# Side-chain variation in a minibinder against pyridoxamine 5'-phosphate oxidase

The binder covers a surface of pyridoxamine 5'-phosphate oxidase from a Deltaproteobacteria bacterium that consists mostly of loops, bordered by short stretches of helix and strand. Hydrophobic side chains lie there among basic residues and exposed backbone. The 84-residue minibinder meets this surface with its first two helices and the loop between them.

Target sequence: MGLIEDEHKSFIEEVGLCYVATASSDGEPNVSPKGSIMVLDEDHLAFADIMSPGSRANLEQNQRVAVYVCRPEKFQGFQFKGTAELAQDGPVYDRLAAAIEEKGLKLPPIQNAVTVTVKEIRGLGE

Starting binder sequence: SKKLVISEETLRLYFTLLGLDIDGLSEKERKALAKAFIAQADSDIEKQFPDASPKEKKQLIIEFIKNFIKAYGQKYAFFLDYVN

Here is the predicted structure of the unmutated complex.
């Protein structure tokens, strides 16, 4: 039984943009936007690392991650907390690459597929 | 008279997919980003001005990048190094 419910999936798909928080092993934070966020299944999110050296460096030394998705104009949002794993190929990479290709933009290649195992979800105001 | 136009919405999507960490990029990554962005501009030129000569297309890219740097900051000035 996973934490990610249909409500979360629909919200993520509609918003399309998240903010990813990471930290170095000694706690130096980094926050950056990711337009590639997707729900893989009831336990996992994914996003692409394209030219994001700050978050990549943090995740290489500290897997803890928070992903925030919100519509502030509707007072809606969710924080997804968990741990990240990086991969340079494989089925998650291929799914992200296909989704990005559908946008029709000439982006640099994905450097890492980032899979987040979700451990906690907090709604706005929690 | 001719001016390459890429909407602010498209630019916003482009850079949020990247995560906008320009200062942290290695030299190799800066080159790859610049070439990708120029390829995006070229793709938009082909849609807007399919009959423009190669010389005209290059000038359109240069003027677009100069205006982009003016609008979004000198941290993108390195894009001009890769137009050729």
């Amino acid at each position: 039984m996973g934490l990610i419910e249909d409500e979360h999936k629909s919200f993520i798909e509609e918003v399309g943009l998240c903010y990813v928080a990471t930290a170095s092993s000694d706690g130096e934070p980094n926050v950056s936007p990711k337009g590639s966020i997707m729900v893989l299944d009831e336990d996992h999110l994914a996003f692409a690392d394209i030219m994001s050296p700050g978050s990549r460096a943090n995740l290489e030394q500290n897997q803890r991650v928070a992903v925030y998705v919100c519509r502030p104009e509707k007072f809606q949002g969710f924080q997804f907390k968990g741990t990240a794993e990086l991969a340079q190929d494989g089925p998650v990479y291929d799914r992200l690459a296909a989704a990005i290709e559908e946008k029709g933009l000439k982006l640099p290649p994905i450097q890492n597929a980032v899979t987040v195992t979700v451990k906690e979800i907090r709604g706005l105001g929690e | 008279s001719k001016k390459l136009v890429i909407s602010e919405e498209t630019l916003r999507l482009y850079f949020t997919l990247l995560g906008l960490d320009i200062d942290g990029l290695s030299e190799k990554e800066r080159k790859a980003l610049a070439k990708a962005f120029i390829a995006q501009a070229d793709s938009d030129i082909e849609k807007q001005f399919p009959d423009a000569s190669p010389k005209e297309k290059k000038q359109l890219i240069i003027e677009f990048i100069k205006n982009f740097i003016k609008a979004y900051g000198q941290k993108y000035a390195f894009f001009l190094d890769y137009v050729n």

All structures and outcomes described here are model predictions, untested by experiment. Each trial mutates the best design so far, called the template, and is compared with it. Mutations always refer to the binder, and are carried forward only when they improve predicted binding.

## Trial 1: p.Thr16Ile

Thr16, in the binder's first helix, rests against target Leu17 and forms a backbone hydrogen bond with target Gly35. If it becomes isoleucine, the binder is predicted to bind far less strongly. Isoleucine adds contact with target Pro33, but the Gly35 bond disappears and binder Tyr14 loses target Leu105 and Lys106. The larger side chain may displace the helix.

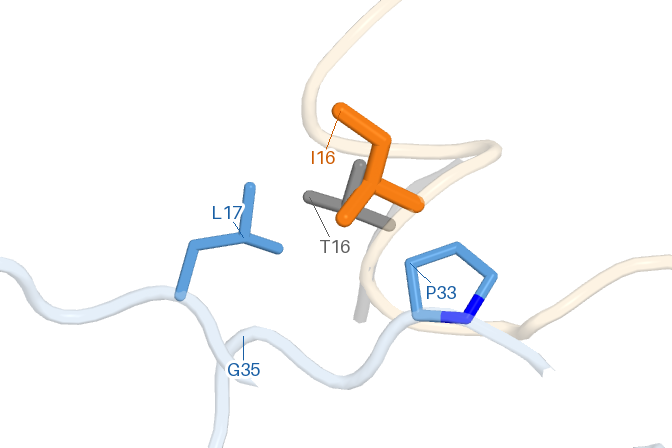
p.Thr16Ile beside target Leu17, Pro33 and Gly35, with the old side chain gray, the new one orange and target residues blue. Throughout, dashed lines are the polar contacts of just the one model drawn; a bond that most other predictions lack is treated as absent in the text.

## Trial 2: p.Leu25Phe and p.Glu29Phe

Leu25, in the connecting loop, lies on target Met51 and Pro53. Glu29, in the second helix, touches target Met51, forms a salt bridge with Arg56 and hydrogen-bonds to Gln111. The variant shows greatly reduced predicted binding and cannot be placed reliably on the target. Phenylalanine cannot reproduce glutamate's polar interactions, although crowding at position 25 could also contribute.

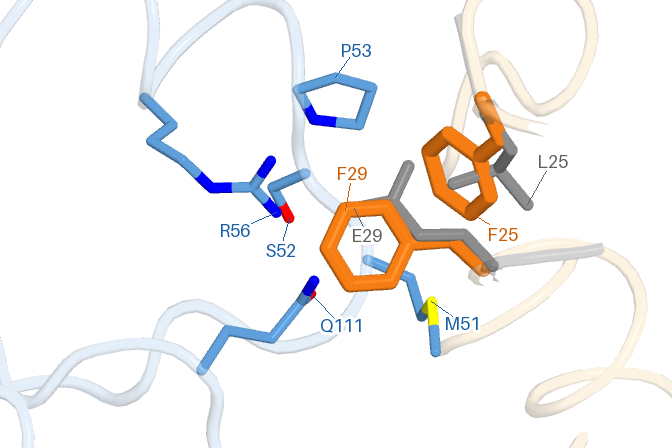
p.Leu25Phe and p.Glu29Phe, laid onto the template's pose, near target Met51, Pro53, Arg56 and Gln111.

## Trial 3: p.Tyr14Ile and p.Gln40Tyr

Tyr14 (first helix) and Gln40 (second helix) both contact target Leu105 and Lys106 and hydrogen-bond to the latter's backbone; Tyr14 also reaches Leu107. The predicted outcome is a large loss of binding. No dependable arrangement emerges, perhaps because both of the binder's holds on this loop change together.

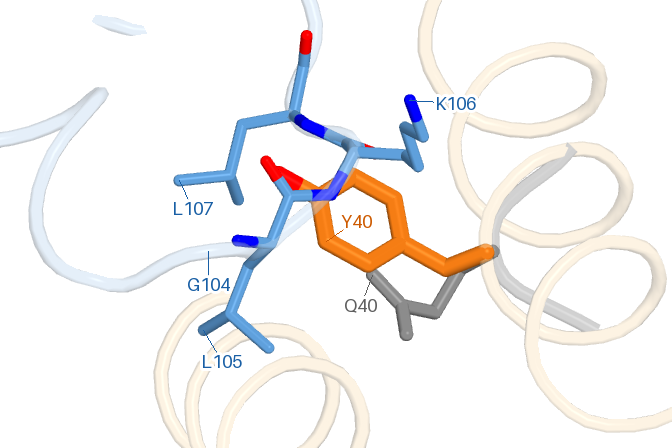
p.Gln40Tyr, laid onto the template's pose, beside target Gly104 to Leu107.

## Trial 4: p.Leu25Gln

This mutation replaces only the loop leucine covering target Met51 and Pro53. The takeaway is that predicted binding deteriorates. Glutamine still touches Pro53 but exchanges packing on Met51 for a hydrogen bond to its backbone, apparently poor compensation for the hydrophobic contact.

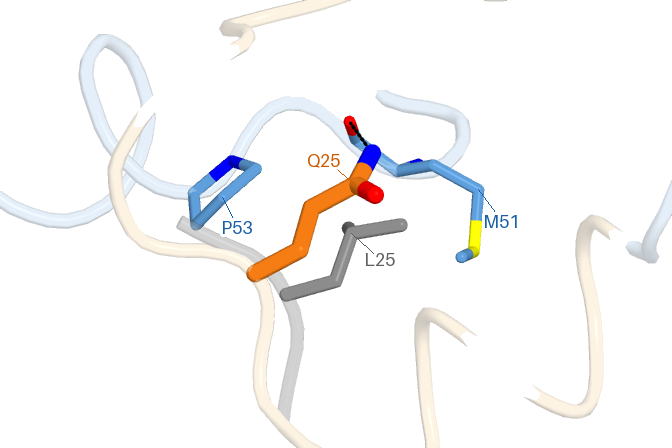
p.Leu25Gln beside target Met51 and Pro53.

## Trial 5: p.Leu33Trp and p.Ala39Gly

In the second helix, Leu33 grazes target Met51 and Pro108, and Ala39 grazes target Lys106. If both are mutated, binding is expected to be much weaker. The binder's position becomes uncertain. Such marginal contacts explain little, but tryptophan may be too bulky, or glycine may destabilize the helix.

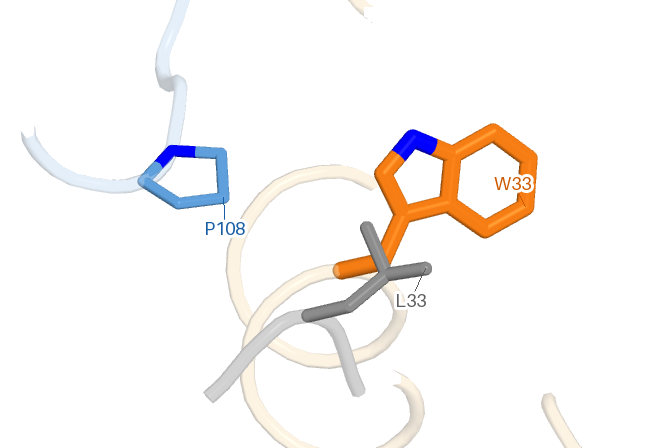
p.Leu33Trp beside target Pro108.

## Trial 6: p.Tyr14Ser and p.Gln40His

The binder residues that flank target Leu105 and bond to the Lys106 backbone are again replaced together. This variant shows sharply reduced predicted binding, with no reliable placement. Removal of the Tyr14 ring, shared with trial 3, is a plausible cause, but neither trial isolates it.

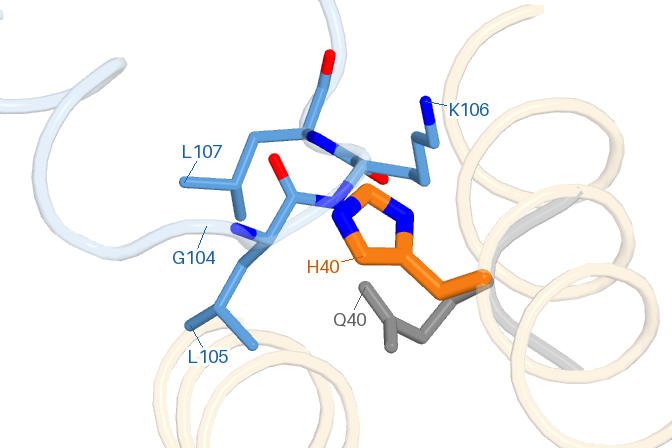
p.Gln40His, laid onto the template's pose, beside target Gly104 to Leu107.

## Trial 7: p.Ala39Tyr

Binder Ala39 only brushes target Lys106. The predicted outcome of placing tyrosine here is a loss of binding. The ring makes fuller contact with Lys106, so the contacts do not explain the decline.

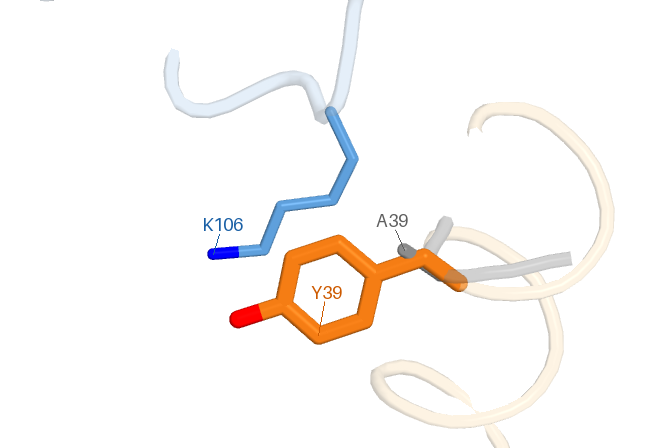
p.Ala39Tyr beside target Lys106.

## Trial 8: p.Leu18Tyr and p.Ala32Gly

Leu18, in the first helix, sits among target Ile50, Met51, Leu107 and Pro108, its backbone hydrogen-bonded to Ser52. Ala32, in the second, skims target Met51 and Pro108. Here, predicted binding deteriorates severely, and the model settles on no trustworthy complex. Tyrosine may overfill the hydrophobic pocket, while glycine may loosen its helix.

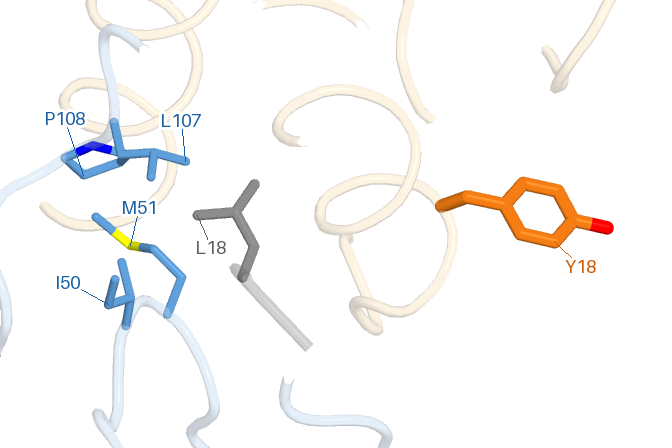
p.Leu18Tyr, laid onto the template's pose, among target Ile50, Met51, Leu107 and Pro108.

## Trial 9: p.Leu18Phe

Only the leucine in that pocket changes. If it becomes phenylalanine, the binder is predicted to bind less strongly. The ring retains target Ile50 and Leu107 but loses Met51 and Pro108, while binder Tyr14 and Ser43 lose packing against target Lys106. An aromatic side chain seems to fit poorly and disturb neighboring contacts.

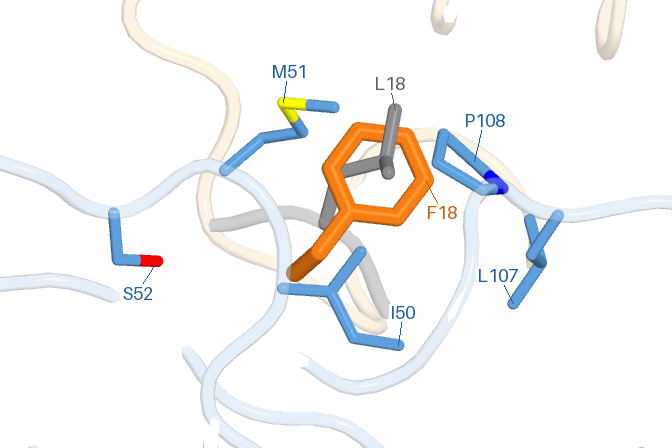
p.Leu18Phe among target Ile50, Met51, Ser52, Leu107 and Pro108.

## Trial 10: p.Leu18Gly and p.Leu25Phe

Both binder leucines touch target Met51, Leu18 from the pocket and Leu25 from beside Pro53. The variant shows much lower predicted binding and lacks a well-defined position. Glycine may make the first helix too flexible, but p.Leu25Phe, also present in trial 2, could equally be responsible.

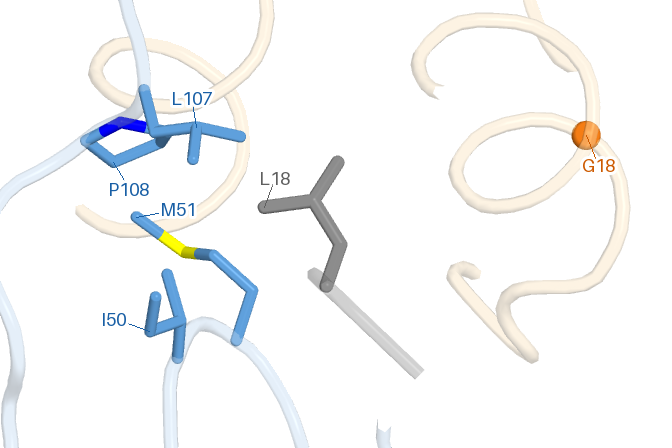
p.Leu18Gly, laid onto the template's pose, among target Ile50, Met51, Leu107 and Pro108.

## Trial 11: p.Gln40Phe

Binder Gln40, which contacts target Leu105 and bonds to the Lys106 backbone, now changes alone. The predicted outcome is a gain in binding, and this variant becomes the template. Phenylalanine keeps Leu105 while giving up Lys106. Binder Leu18 gains a backbone hydrogen bond with target Met51, and binder Leu33 now rests on that methionine, although binder Glu29 loses target Met51 and Gln111. Hydrophobic cover of Leu105, with some resettling of the interface, appears to outweigh the lost bonds.

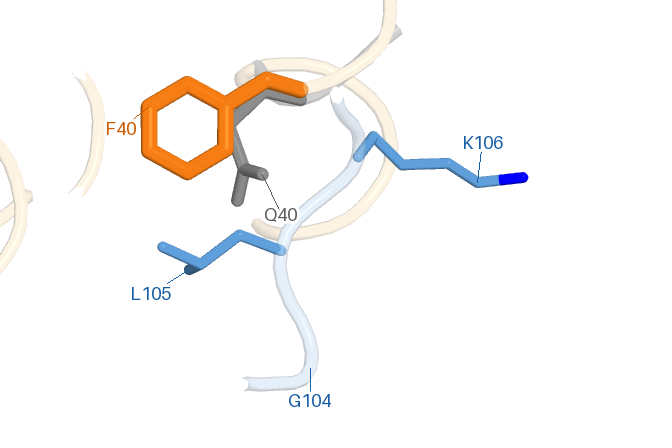
p.Gln40Phe beside target Gly104, Leu105 and Lys106.

## Trial 12: p.Leu13Asp and p.Leu17Thr

In the first helix, binder Leu13 touches target Leu105, and binder Leu17 touches target Gly35, Ser36, Lys103 and Leu107. The takeaway is that predicted binding improves, so both mutations enter the template. Asp13 keeps Leu105 and forms a salt bridge with target Lys103. Thr17 leaves Gly35 and Ser36 and reaches target Ile100, while binder Thr16 gains target Pro33. Charge pairing and a closer fit may both help; their contributions are not separated.

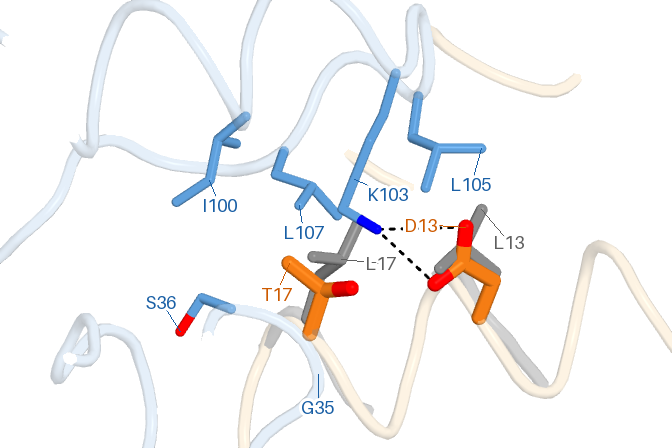
p.Leu13Asp and p.Leu17Thr near target Gly35, Ser36, Ile100, Lys103, Leu105 and Leu107.

## Trial 13: p.Asp21Thr

Asp21, in the binder's loop, lies against target Ser52 and Pro53 and hydrogen-bonds to the backbones of Met51 and Gly54. If it becomes threonine, binding is expected to weaken. Threonine makes no persistent target contact, suggesting that the carboxylate, a good acceptor for backbone amides, holds this loop in place.

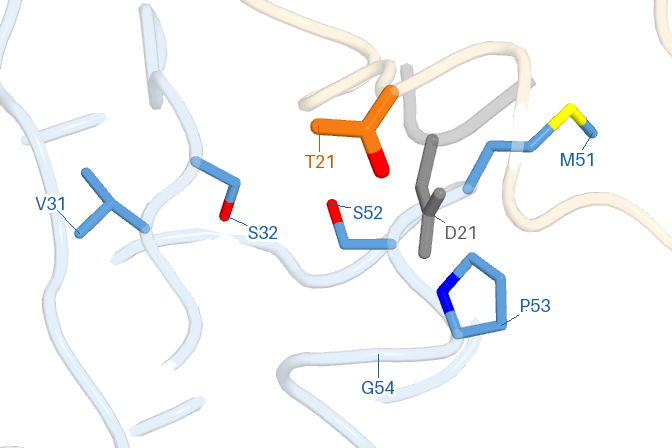
p.Asp21Thr near target Met51, Ser52, Pro53 and Gly54.

## Trial 14: p.Thr16Ile and p.Thr17Leu

Binder Thr16 now contacts target Leu17 and Pro33 and bonds to Gly35; binder Thr17 meets target Ile100, Lys103 and Leu107. The variant shows reduced predicted binding. The Gly35 bond survives, but Ile16 misses Pro33, and the restored leucine trades Ile100 for Gly35 and Ser36. Binder Asp13 loses both its salt bridge and target Leu105, possibly because the added bulk shifts the helix.

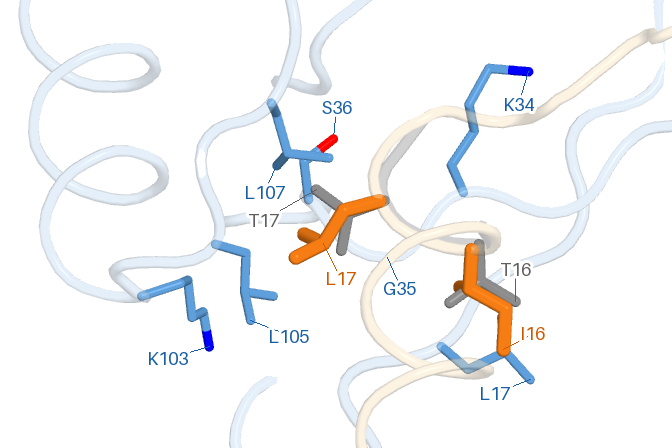
p.Thr16Ile and p.Thr17Leu near target Leu17, Gly35, Ser36, Lys103 and Leu107.

## Trial 15: p.Leu20Pro

Leu20, in the binder's loop, makes only glancing contact with target Met51. The predicted outcome of introducing proline is a large loss of binding. Its contact is equally slight and offers no explanation, though proline may distort the backbone next to binder Asp21.

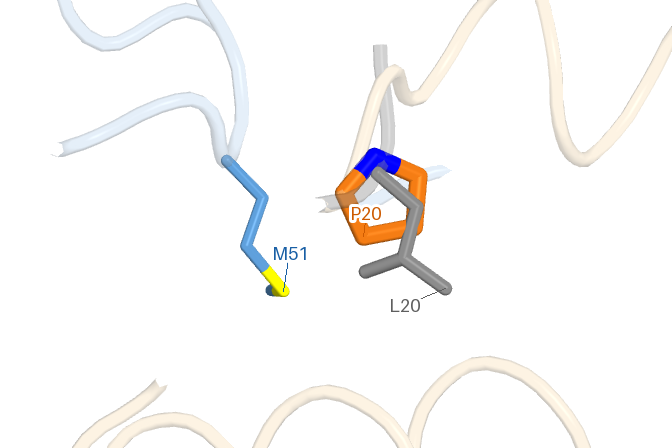
p.Leu20Pro beside target Met51.

## Trial 16: p.Thr16Leu and p.Thr17Val

These mutations replace the binder threonines facing target Leu17 and Pro33 on one side and Ile100, Lys103 and Leu107 on the other. In this case, predicted binding deteriorates. The new residues preserve those contacts, and Val17 adds target Gly35, yet binder Asp13 again loses target Lys103 and Leu105. The threonine pair may help position that aspartate.

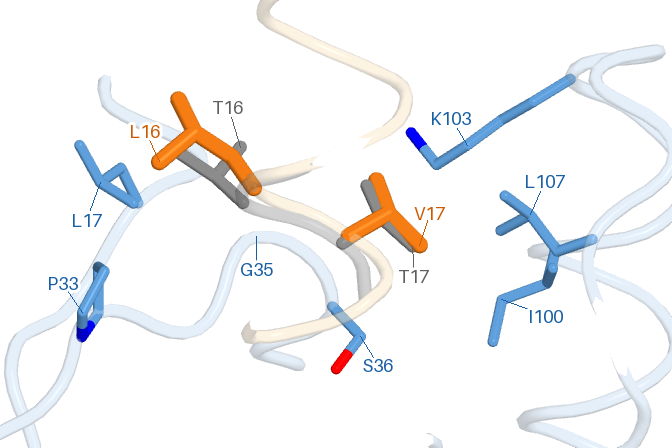
p.Thr16Leu and p.Thr17Val near target Leu17, Pro33, Gly35, Ile100, Lys103 and Leu107.

## Trial 17: p.Tyr14Phe and p.Asp21Leu

Binder Tyr14 covers target Leu105 and Leu107, while Asp21 runs along target Met51 to Gly54. If both are mutated, the binder is predicted to bind far less strongly. Phe14 keeps only Leu107, and Leu21 merely brushes target Pro33. Binder Leu25 loses target Met51 and Pro53, and binder Glu29 loses Arg56. Trial 13 suggests that removing the aspartate contributes to this rearrangement, although the tyrosine hydroxyl may also matter.

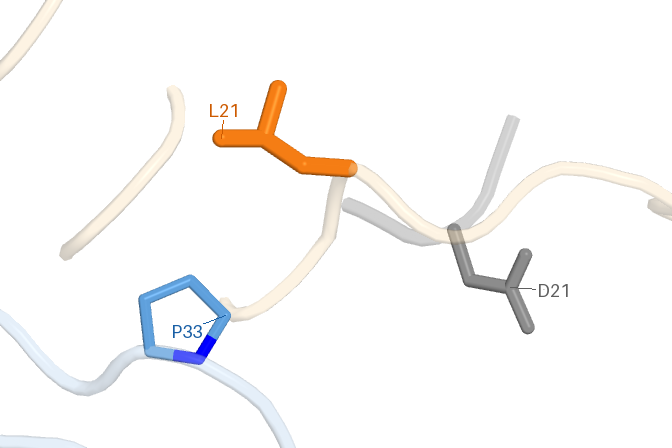
p.Asp21Leu near target Pro33, with the template laid onto the variant's pose.

## Trial 18: p.Leu18Ala

Binder Leu18 occupies the pocket of target Ile50, Met51, Leu107 and Pro108, and bonds to the Met51 backbone. The variant shows essentially unchanged predicted binding and is not carried forward. Alanine gives up the packing but keeps the backbone bond. Regained hydrogen bonds, from binder Tyr14 to target Lys106 and from binder Glu29 to target Gln111, may compensate. Filling this pocket thus seems dispensable in the present template.

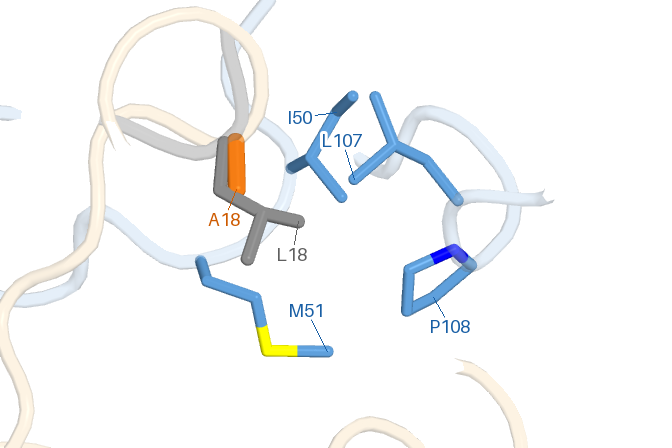
p.Leu18Ala among target Ile50, Met51, Leu107 and Pro108.

## Trial 19: p.Ala32Leu and p.Ala36Arg

In the second helix, Ala32 skims target Met51 and Ala36 rests on target Pro108. The predicted outcome is no real change in binding, so the template stands. Leu32 packs against Met51 and Pro108, while Arg36 keeps Pro108 and hydrogen-bonds to the backbones of target Lys106 and Leu107. The cost of ordering and desolvating a long, charged side chain may offset these gains.

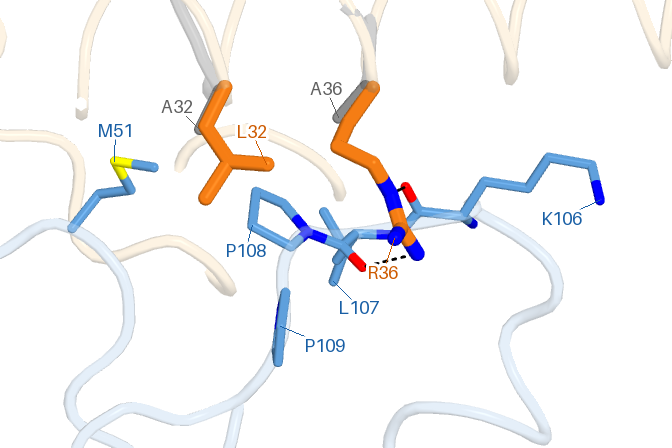
p.Ala32Leu and p.Ala36Arg near target Met51, Lys106, Leu107 and Pro108.

## The final design and the target's preferences

The best design is the template from trial 12, carrying p.Leu13Asp, p.Leu17Thr and p.Gln40Phe. Its interface is modelled with confidence, and its predicted binding is far better than that of the starting binder.

Final binder sequence: SKKLVISEETLRDYFTTLGLDIDGLSEKERKALAKAFIAFADSDIEKQFPDASPKEKKQLIIEFIKNFIKAYGQKYAFFLDYVN

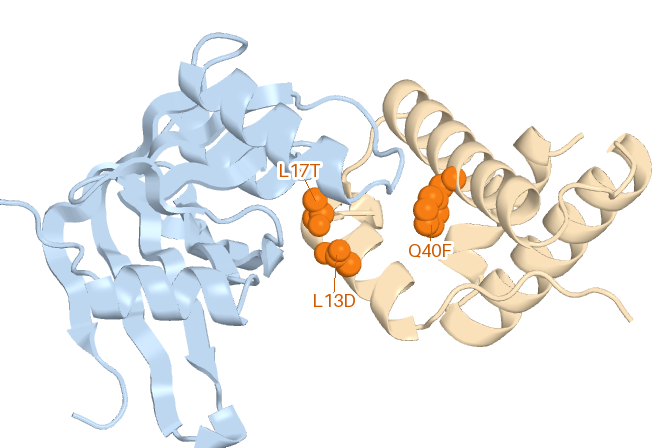
The final complex, with the target pale blue, the binder pale orange and side chains that differ from the start shown as orange spheres.

Around target Lys103, Leu105 and Leu107, the predictions favor aromatic cover with a complementary charge nearby: phenylalanine at binder position 40, and aspartate at 13 together with threonine at 17. Tyr14 is best retained, although it is never mutated alone. Position 16 favors threonine, a small side chain that accompanies the backbone bond to target Gly35; every variant with a larger hydrophobic residue there fares worse.

Along target Met51 to Arg56, the predictions favor Asp21 for backbone hydrogen bonding and Leu25 for hydrophobic cover of Met51 and Pro53. Binder Glu29 pairs with Arg56, though its own contribution is not isolated. Position 18 accepts leucine or, in the final template, alanine.

The predictions disfavor aromatic residues at binder position 18, tyrosine at 39, proline at 20 and glutamine at 25. Glycine in the helices also warrants caution, although it appears only alongside other mutations. Enlarging positions 32 and 36 together adds contacts without predicted benefit. On this surface, the modelled complexes favor side chains that preserve the seating of the helices and loop over those that simply touch more of the target.